# A minibinder against a Bacteroidia HEAT repeat protein

The target was a HEAT repeat domain-containing protein from Bacteroidia.

Target sequence: MSNISKKDLHNAIILGLNSTDDKVVLDSINQLRKDGKSEDITLLLDLMISNSGREIQSTIHSFLADLKNQDTDKIIIKAIGDDKYIAIRKILIAICWEASIDFSKYISTFVDLVIESDFEISFEAFTVIENLTEKISEEVKPTEMAKLKDAISGASPEKKGLIHEAIHIIEQL

Starting binder: MKSEKEERREKPREFREIVLPELLPFAEELRHLVNVDGTITEDEAAELFQAFLREKREERKEFRKLV

A model of the two together, with the target as the first chain:
Amino acid sequence: MSNISKKDLHNAIILGLNSTDDKVVLDSINQLRKDGKSEDITLLLDLMISNSGREIQSTIHSFLADLKNQDTDKIIIKAIGDDKYIAIRKILIAICWEASIDFSKYISTFVDLVIESDFEISFEAFTVIENLTEKISEEVKPTEMAKLKDAISGASPEKKGLIHEAIHIIEQL
Amino acid sequence: MKSEKEERREKPREFREIVLPELLPFAEELRHLVNVDGTITEDEAAELFQAFLREKREERKEFRKLV
Repeated sequence: MSNISKKDLHNAIILGLNSTDDKVVLDSINQLRKDGKSEDITLLLDLMISNSGREIQSTIHSFLADLKNQDTDKIIIKAIGDDKYIAIRKILIAICWEASIDFSKYISTFVDLVIESDFEISFEAFTVIENLTEKISEEVKPTEMAKLKDAISGASPEKKGLIHEAIHIIEQL
Repeated sequence: MKSEKEERREKPREFREIVLPELLPFAEELRHLVNVDGTITEDEAAELFQAFLREKREERKEFRKLV
């Protein structure tokens, strides 16, 4: 009985999220804000891919930026690495410094993004690194600094500058 | 009085919204000096960009003291 009720609630939310009426979509997003679980974040990410409405995009971004539940860290990190969400990758990275969630244990992901991405995404990942609040393990720190040092010679001048500053910041973590 | 969460979120957002529009044109200018004018090396351009970025980070720190 309760499983049917939970499934009916989730189905109603999914139907609302896929409505052609923006007011219904926005109401469904607000329903997730009140009654949602960490697993429901994926529904919002899928909606950002499928619905280009400016108010809907802004509302989902604000929802994600307000996340407080640490358990959502895995969901966001997985999505950053998923090509399904490449169109919103910059927003996903921005969430990692906007939300009240600690992403320090994922520093390797952001270092890789600084190195591998175009400048705007690299700068977003740099901003995450700059705003990490927890200590980085002494085993991880040298590894990430070495990756950054190895990437300097092949980088554009602005990327080299960004990489040098990232090394400086990580050294002080 | 803002919450600690709002304060943490707002500071990087404000920096990005103010600083990023300055970073991209400066990067373009440095690329021009290296690739077209030949007046500086790639390494010199990298040093100038790092210095500019560090300066903007320091300006952000001073702004925080005034708040």

All structures and outcomes here came from computation, not from measurement at the bench.

## Helix 2 and the surface around target Lys160

The first mutant was D43L+L53K. Binder Asp43 had formed a salt bridge with target Lys160, and Leu53 had nestled among target Phe126, Leu162 and Glu165. The pair was predicted to impair binding relative to the starting design, which remained the parent. The mutant could not be placed reliably, but putting a charge into Leu53's largely hydrophobic site was a plausible cost.

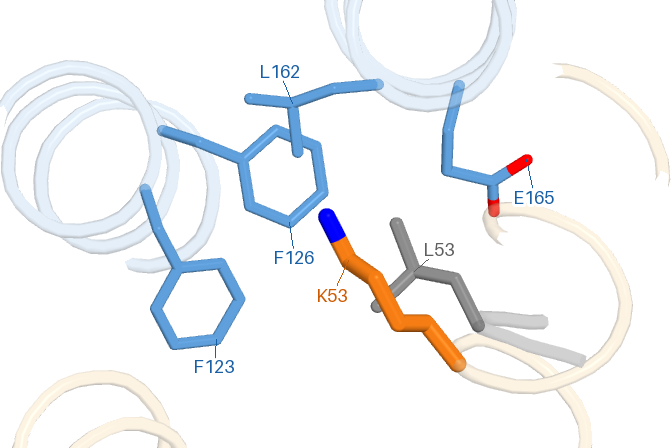
L53K laid onto the parent's pose, with the old side chain gray, the new one orange, and target Phe123, Phe126, Leu162 and Glu165 blue. Dashes in these pictures mark polar contacts in a single prediction; the text goes by what most predictions agree on, which may be fewer bonds.

R9V+E42D+A46L involved both binder helices. On helix 1, Arg9 had engaged target Ala65, Asp66 and Glu98; on helix 2, Glu42 had paired with target Lys160, and Ala46 had lain against Pro157 and Lys160. The combination was expected to reduce affinity and was dropped. No dependable pose emerged to distinguish loss of the arginine's polar contacts from crowding at position 46.

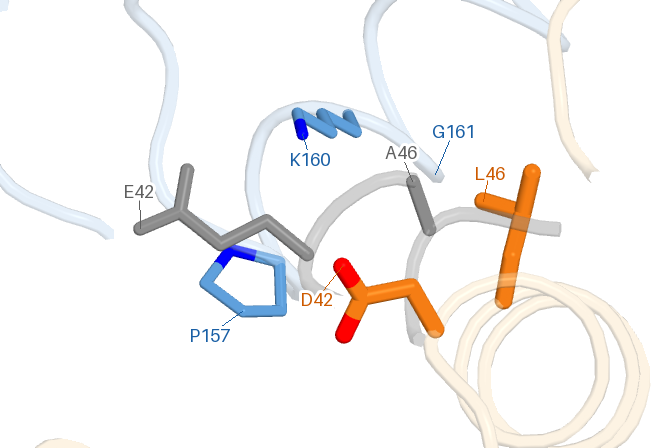
E42D+A46L beside target Pro157, Lys160 and Gly161.

E42A+L53G removed the binder's Glu42 bridge to target Lys160 and the leucine side chain lying against target Phe126 and Leu162. It was predicted to be deleterious, so the parent stood. Its placement was uncertain, though glycine probably left a cavity and loosened the helix.

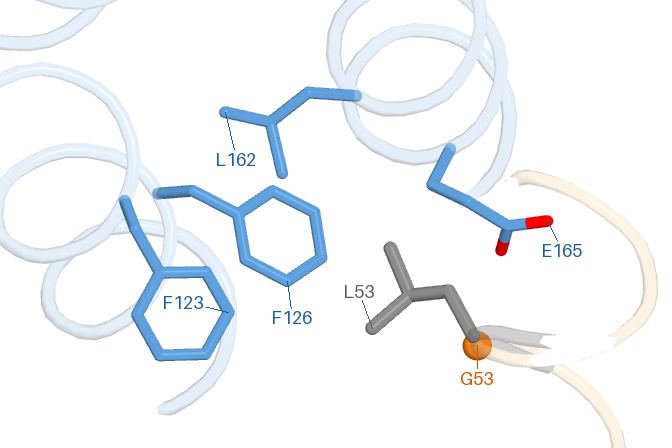
L53G with target Phe123, Phe126, Leu162 and Glu165.

E42P+F49W replaced the same glutamate along with binder Phe49, which had rested on target Phe119, Glu158 and Gly161. Predicted binding was impaired, and neither mutation was kept. There was no trustworthy pose, but tryptophan may have been too bulky so near the target backbone, while proline gave up the salt bridge.

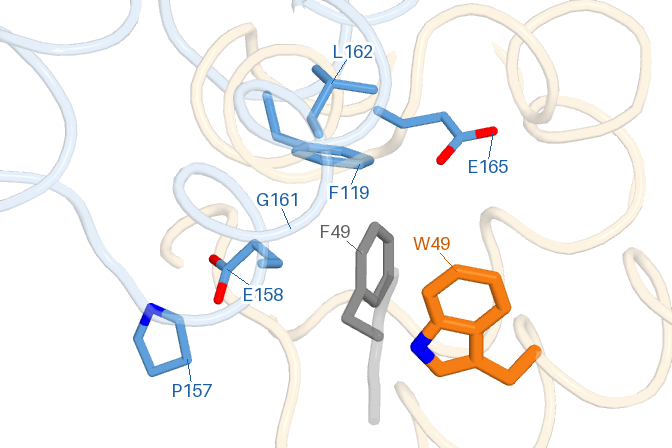
F49W laid onto the parent's pose, near target Phe119, Glu158 and Gly161.

## Arginines along both helices

In R9K+R16M+R31Y, the original helix 1 arginines had formed salt bridges with target Asp66, Glu124 and Glu158, respectively, and Arg16 had also leaned on target Trp97. Expected to reduce affinity, this mutant was set aside. Its binding mode was unresolved; a poorer charge match to the acidic surface was one possible cause.

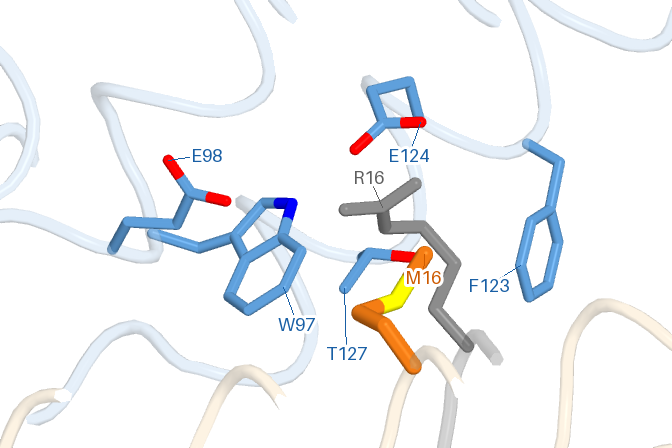
R16M among target Trp97, Phe123, Glu124 and Thr127.

Next came K5E+R57M. Binder Lys5 had paired with target Asp66 and touched Lys68, while binder Arg57 had bridged target Glu130 and Glu165 and contacted Ile169. The pair was predicted to be neutral and was not adopted. Glu5 now paired with target Lys68 but sat near the like-charged Asp66, and binder Arg8 gained a hydrogen bond to target Ser100. Met57 lay against target Phe126, Glu130, Glu165 and Ile169, so nonpolar packing may have made up for the lost salt bridges.

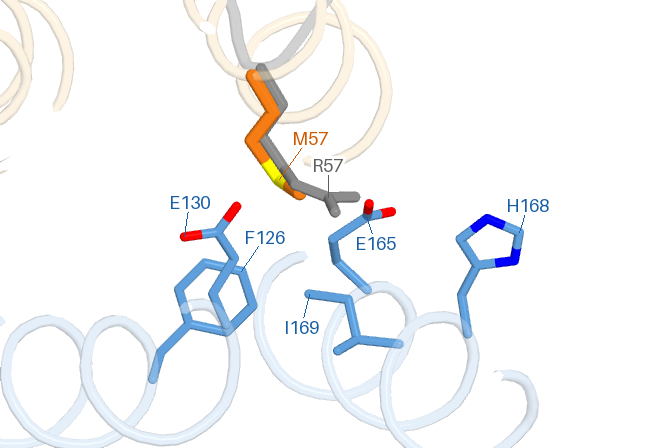
R57M with target Phe126, Glu130, Glu165 and Ile169.

E42I+R57M exchanged the binder's Glu42 bridge to target Lys160, and its Arg57 bridges to Glu130 and Glu165, for hydrophobic side chains. This mutant was predicted to improve binding greatly and became the parent. Ile42 settled against target Pro157 and Lys160, and Met57 against target Phe123 and Phe126. Binder Leu20 and Leu23 gained contact with target Phe119, while binder Lys5, Pro12 and Arg13 lost some interactions.

Broader hydrophobic burial was the likely reason, since a proline ring and a lysine's methylenes both suit isoleucine, and flexible methionine fits well against aromatic rings. The contrast with K5E+R57M pointed toward Ile42, but neither mutation was tested alone.

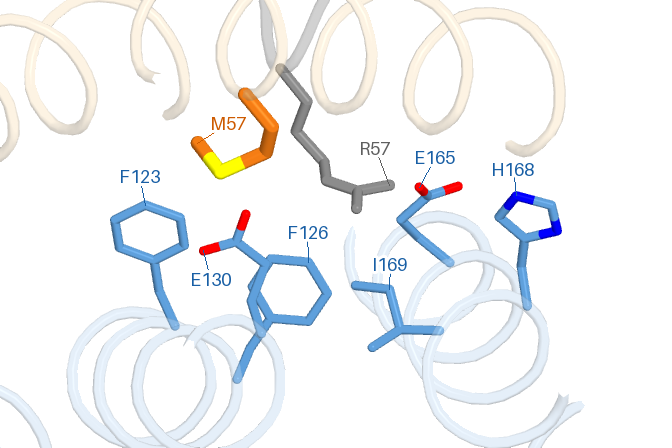
R57M with target Phe123, Phe126, Glu130 and Glu165.

P25D+R31H altered helix 1, where Pro25 had made no lasting target contact and Arg31 had touched target Pro157 and paired with Glu158. The mutations were expected to enhance affinity, and both were carried forward. His31 lay against both target residues and hydrogen-bonded to Glu158, although binder Arg64 lost a hydrogen bond to target Asn131. The compact ring may have fitted more closely while keeping a polar link. Asp25 stayed off the interface, but removing a proline could have steadied the helix.

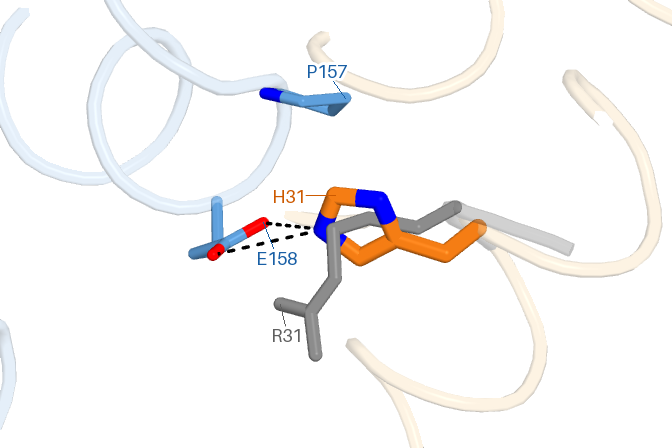
R31H beside target Pro157 and Glu158.

## The middle of helix 2

V19N+Q50G changed binder Val19, which had grazed target Phe123, and Gln50, which had lain across target Gly161, His164 and Glu165, hydrogen-bonding to the last. A large loss of affinity was predicted, and the parent was retained. The complex was too uncertain to inspect, but glycine presumably sacrificed both those contacts and helix stability, and asparagine would have been a poor partner for a phenyl ring.

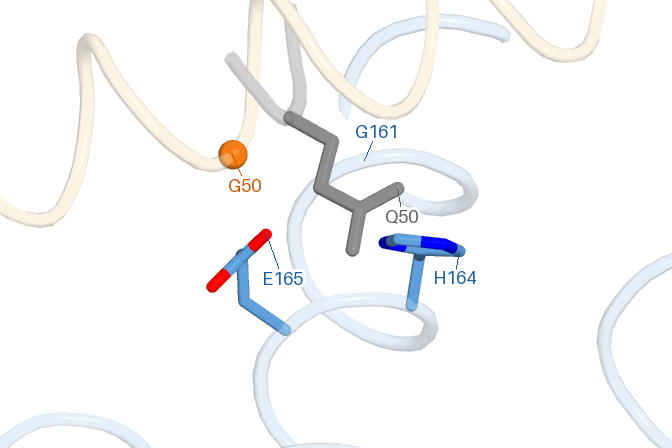
Q50G with target Gly161, His164 and Glu165.

Before A46L+L53P, binder Ala46 had sat against target Pro157 and Lys160, and Leu53 among target Phe123, Phe126, Leu162 and Glu165. This pair was predicted to be strongly deleterious and was discarded. No reliable pose was found. A mid-helix proline probably distorted the backbone, and leucine may have overfilled the alanine's space.

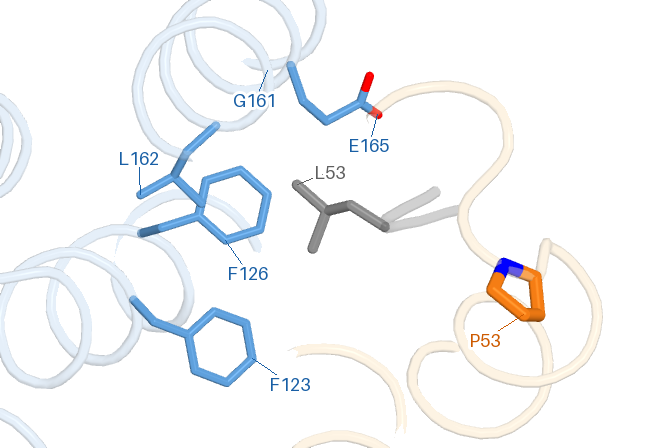
L53P laid onto the parent's pose, among target Phe123, Phe126, Leu162 and Glu165.

## The start of helix 1

K5E+R64A concerned the periphery: binder Lys5 by now had no persistent partner, and binder Arg64 only brushed target Asn131. Predicted binding was essentially unchanged, as was the parent. Ala64 made no stable contact, and Glu5 paired with target Lys68 while approaching Asp66, so attraction and repulsion may have cancelled.

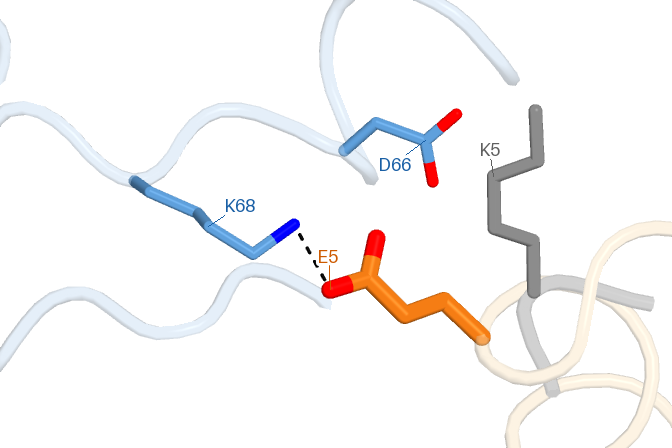
K5E near target Asp66 and Lys68, with the parent laid onto the mutant's pose.

K5E+P12I combined that charge reversal with replacement of binder Pro12, which had rested on target Trp97. It was predicted to be neutral and was not kept. Glu5 hydrogen-bonded to target Ser100, and Ile12 touched target Trp97 and Asn131. Binder Arg8 and Arg16 gained hydrogen bonds to the target backbone, while Leu20 lost contact with target Glu120. The contacts did not explain why these additions brought no benefit.

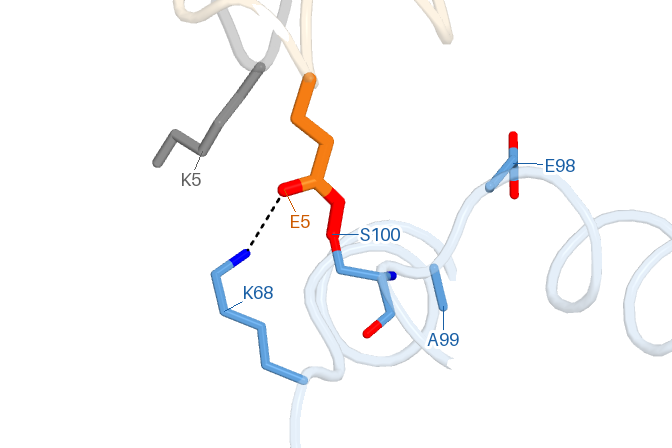
K5E near target Lys68, Glu98 and Ser100, with the parent laid onto the mutant's pose.

## The target's aromatic face and its edges

In R8Y+F49L, binder Arg8 had lacked a regular partner, whereas Phe49 had covered target Phe119, Glu158 and Gly161. The mutant was expected to reduce affinity sharply and went no further. It could not be positioned with confidence. Together with the tryptophan mutant, it suggested that a flat phenyl ring fitted best over the target glycine, though each carried another mutation.

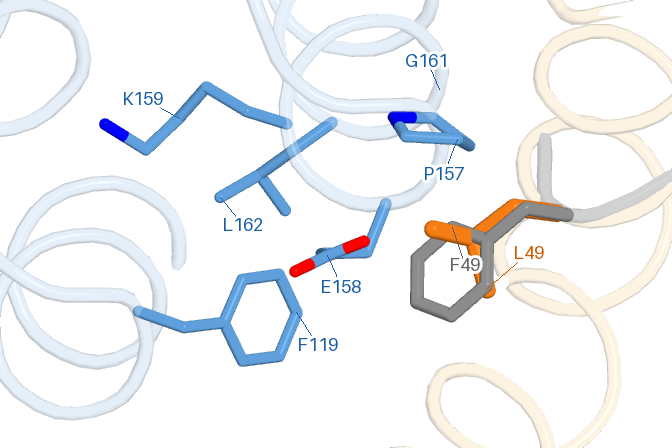
F49L with target Phe119, Glu158, Gly161 and Leu162.

R16H+R60L replaced binder Arg16, then salt-bridged to target Glu124, and binder Arg60, which no longer held a steady contact. These mutations were predicted to be beneficial, giving a new parent. His16 lay among target Trp97, Phe123, Glu124 and Thr127 and hydrogen-bonded to Thr127, which Leu60 just reached. Binder Val19 and Met57 gained packing against target Phe123 and Thr127, respectively, and Arg64 recovered its hydrogen bond to target Asn131. Histidine offered a ring and a hydrogen bond that the earlier methionine could not, a plausible advantage, although its share could not be separated from Leu60's.

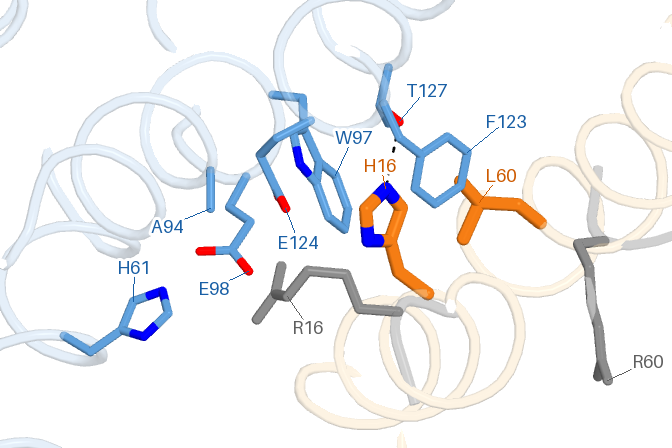
R16H+R60L with target Trp97, Phe123, Glu124 and Thr127.

E6Q+E22Q neutralized helix 1 glutamates that had made no consistent contact with the target. Affinity was expected to stay about the same, and the parent was kept. Neither glutamine found a partner, which probably explained the small effect, although binder Arg9 no longer sat near the like-charged target Lys68.

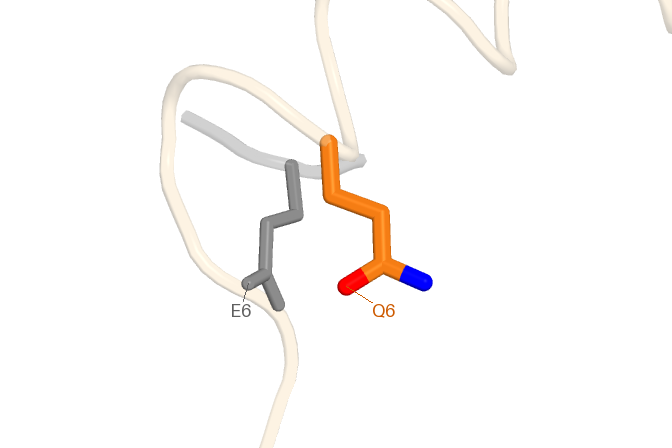
E6Q, with no target residue close enough to be drawn.

E6Q+P12V+V34I changed binder Glu6 and Val34, both without lasting contacts, and Pro12, which had lain on target Trp97. The combination was predicted to improve binding and became the parent. Gln6 hydrogen-bonded to target Ser62, Val12 kept the Trp97 contact, and Ile34 reached target Pro157, which binder Ile42 also regained. Binder Arg9 gained packing against target Glu98, while His16 and Met57 lost theirs against target Glu124 and Thr127, respectively. Since E6Q and another Pro12 replacement had appeared in neutral mutants, better coverage of Pro157 was an attractive but unproven explanation.

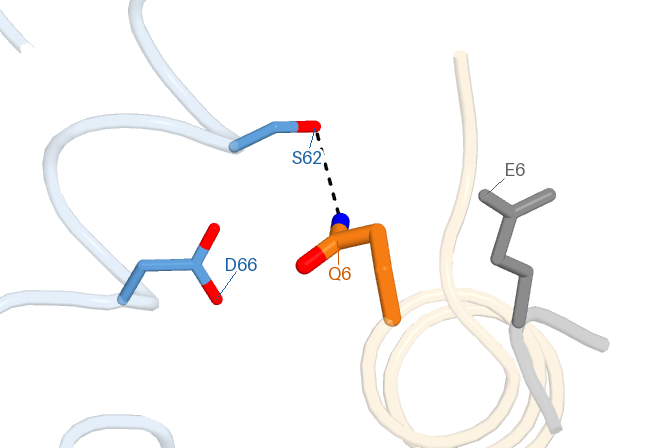
E6Q beside target Ser62 and Asp66.

R9Y+R54Y replaced an arginine on each binder helix. Arg9 had hydrogen-bonded to the backbone of target Ala65, paired with Asp66 and touched Glu98; Arg54 had paired with target Glu165 and leaned on His168. The mutant was predicted to impair binding severely and was rejected. Its pose was uncertain, but tyrosine could preserve neither salt bridge, a likely cost at these acidic sites.

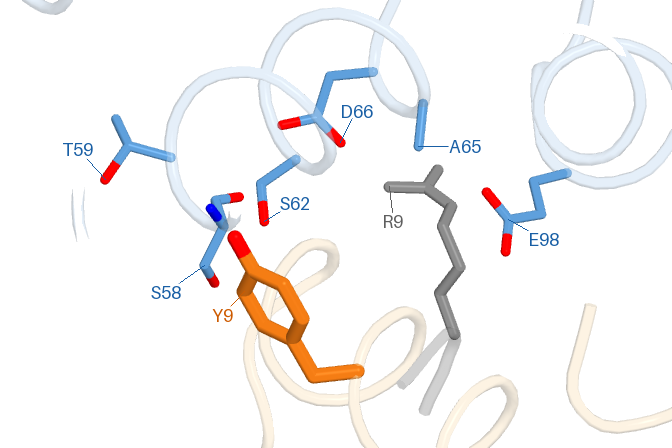
R9Y laid onto the parent's pose, near target Ser62, Ala65, Asp66 and Glu98.

## The interface as a whole

The best design carried E6Q+P12V+R16H+P25D+R31H+V34I+E42I+R57M+R60L. Its interface was modelled with confidence, and it was predicted to bind far better than the starting design.

Final binder: MKSEKQERREKVREFHEIVLPELLDFAEELHHLINVDGTITIDEAAELFQAFLREKMEELKEFRKLV

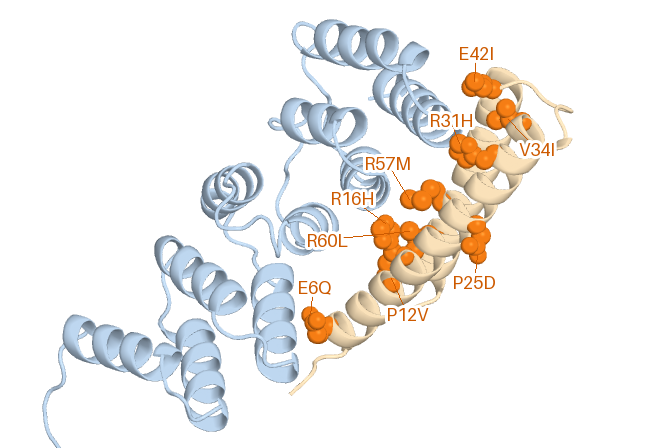
The final complex, with the target pale blue, the binder pale orange and side chains that differ from the start as orange spheres.

The predictions favored a hydrophobic center with polar anchors around it, though every positional preference was inferred from combined mutations. Binder Val19, Leu20, Leu23, Leu24, Phe49, Leu53 and Met57 covered the target's Phe119, Phe123 and Phe126. Around target Pro157 and Lys160, the preferred arrangement was isoleucine at binder positions 34 and 42 beside a small Ala46. Histidines at binder positions 16 and 31 combined packing with hydrogen bonds to target Thr127 and Glu158. The favored anchors were Arg9 facing target Asp66, and Gln50 and Arg54 facing target Glu165.

The predictions disfavored mutants that resized binder Phe49, enlarged Ala46, put a charge at position 53, placed glycine or proline in the middle of helix 2, or removed those anchors. Charge reversal at binder position 5 appeared to matter little. Giving up a salt bridge was favored mainly where the replacement could pack against a neighboring nonpolar surface.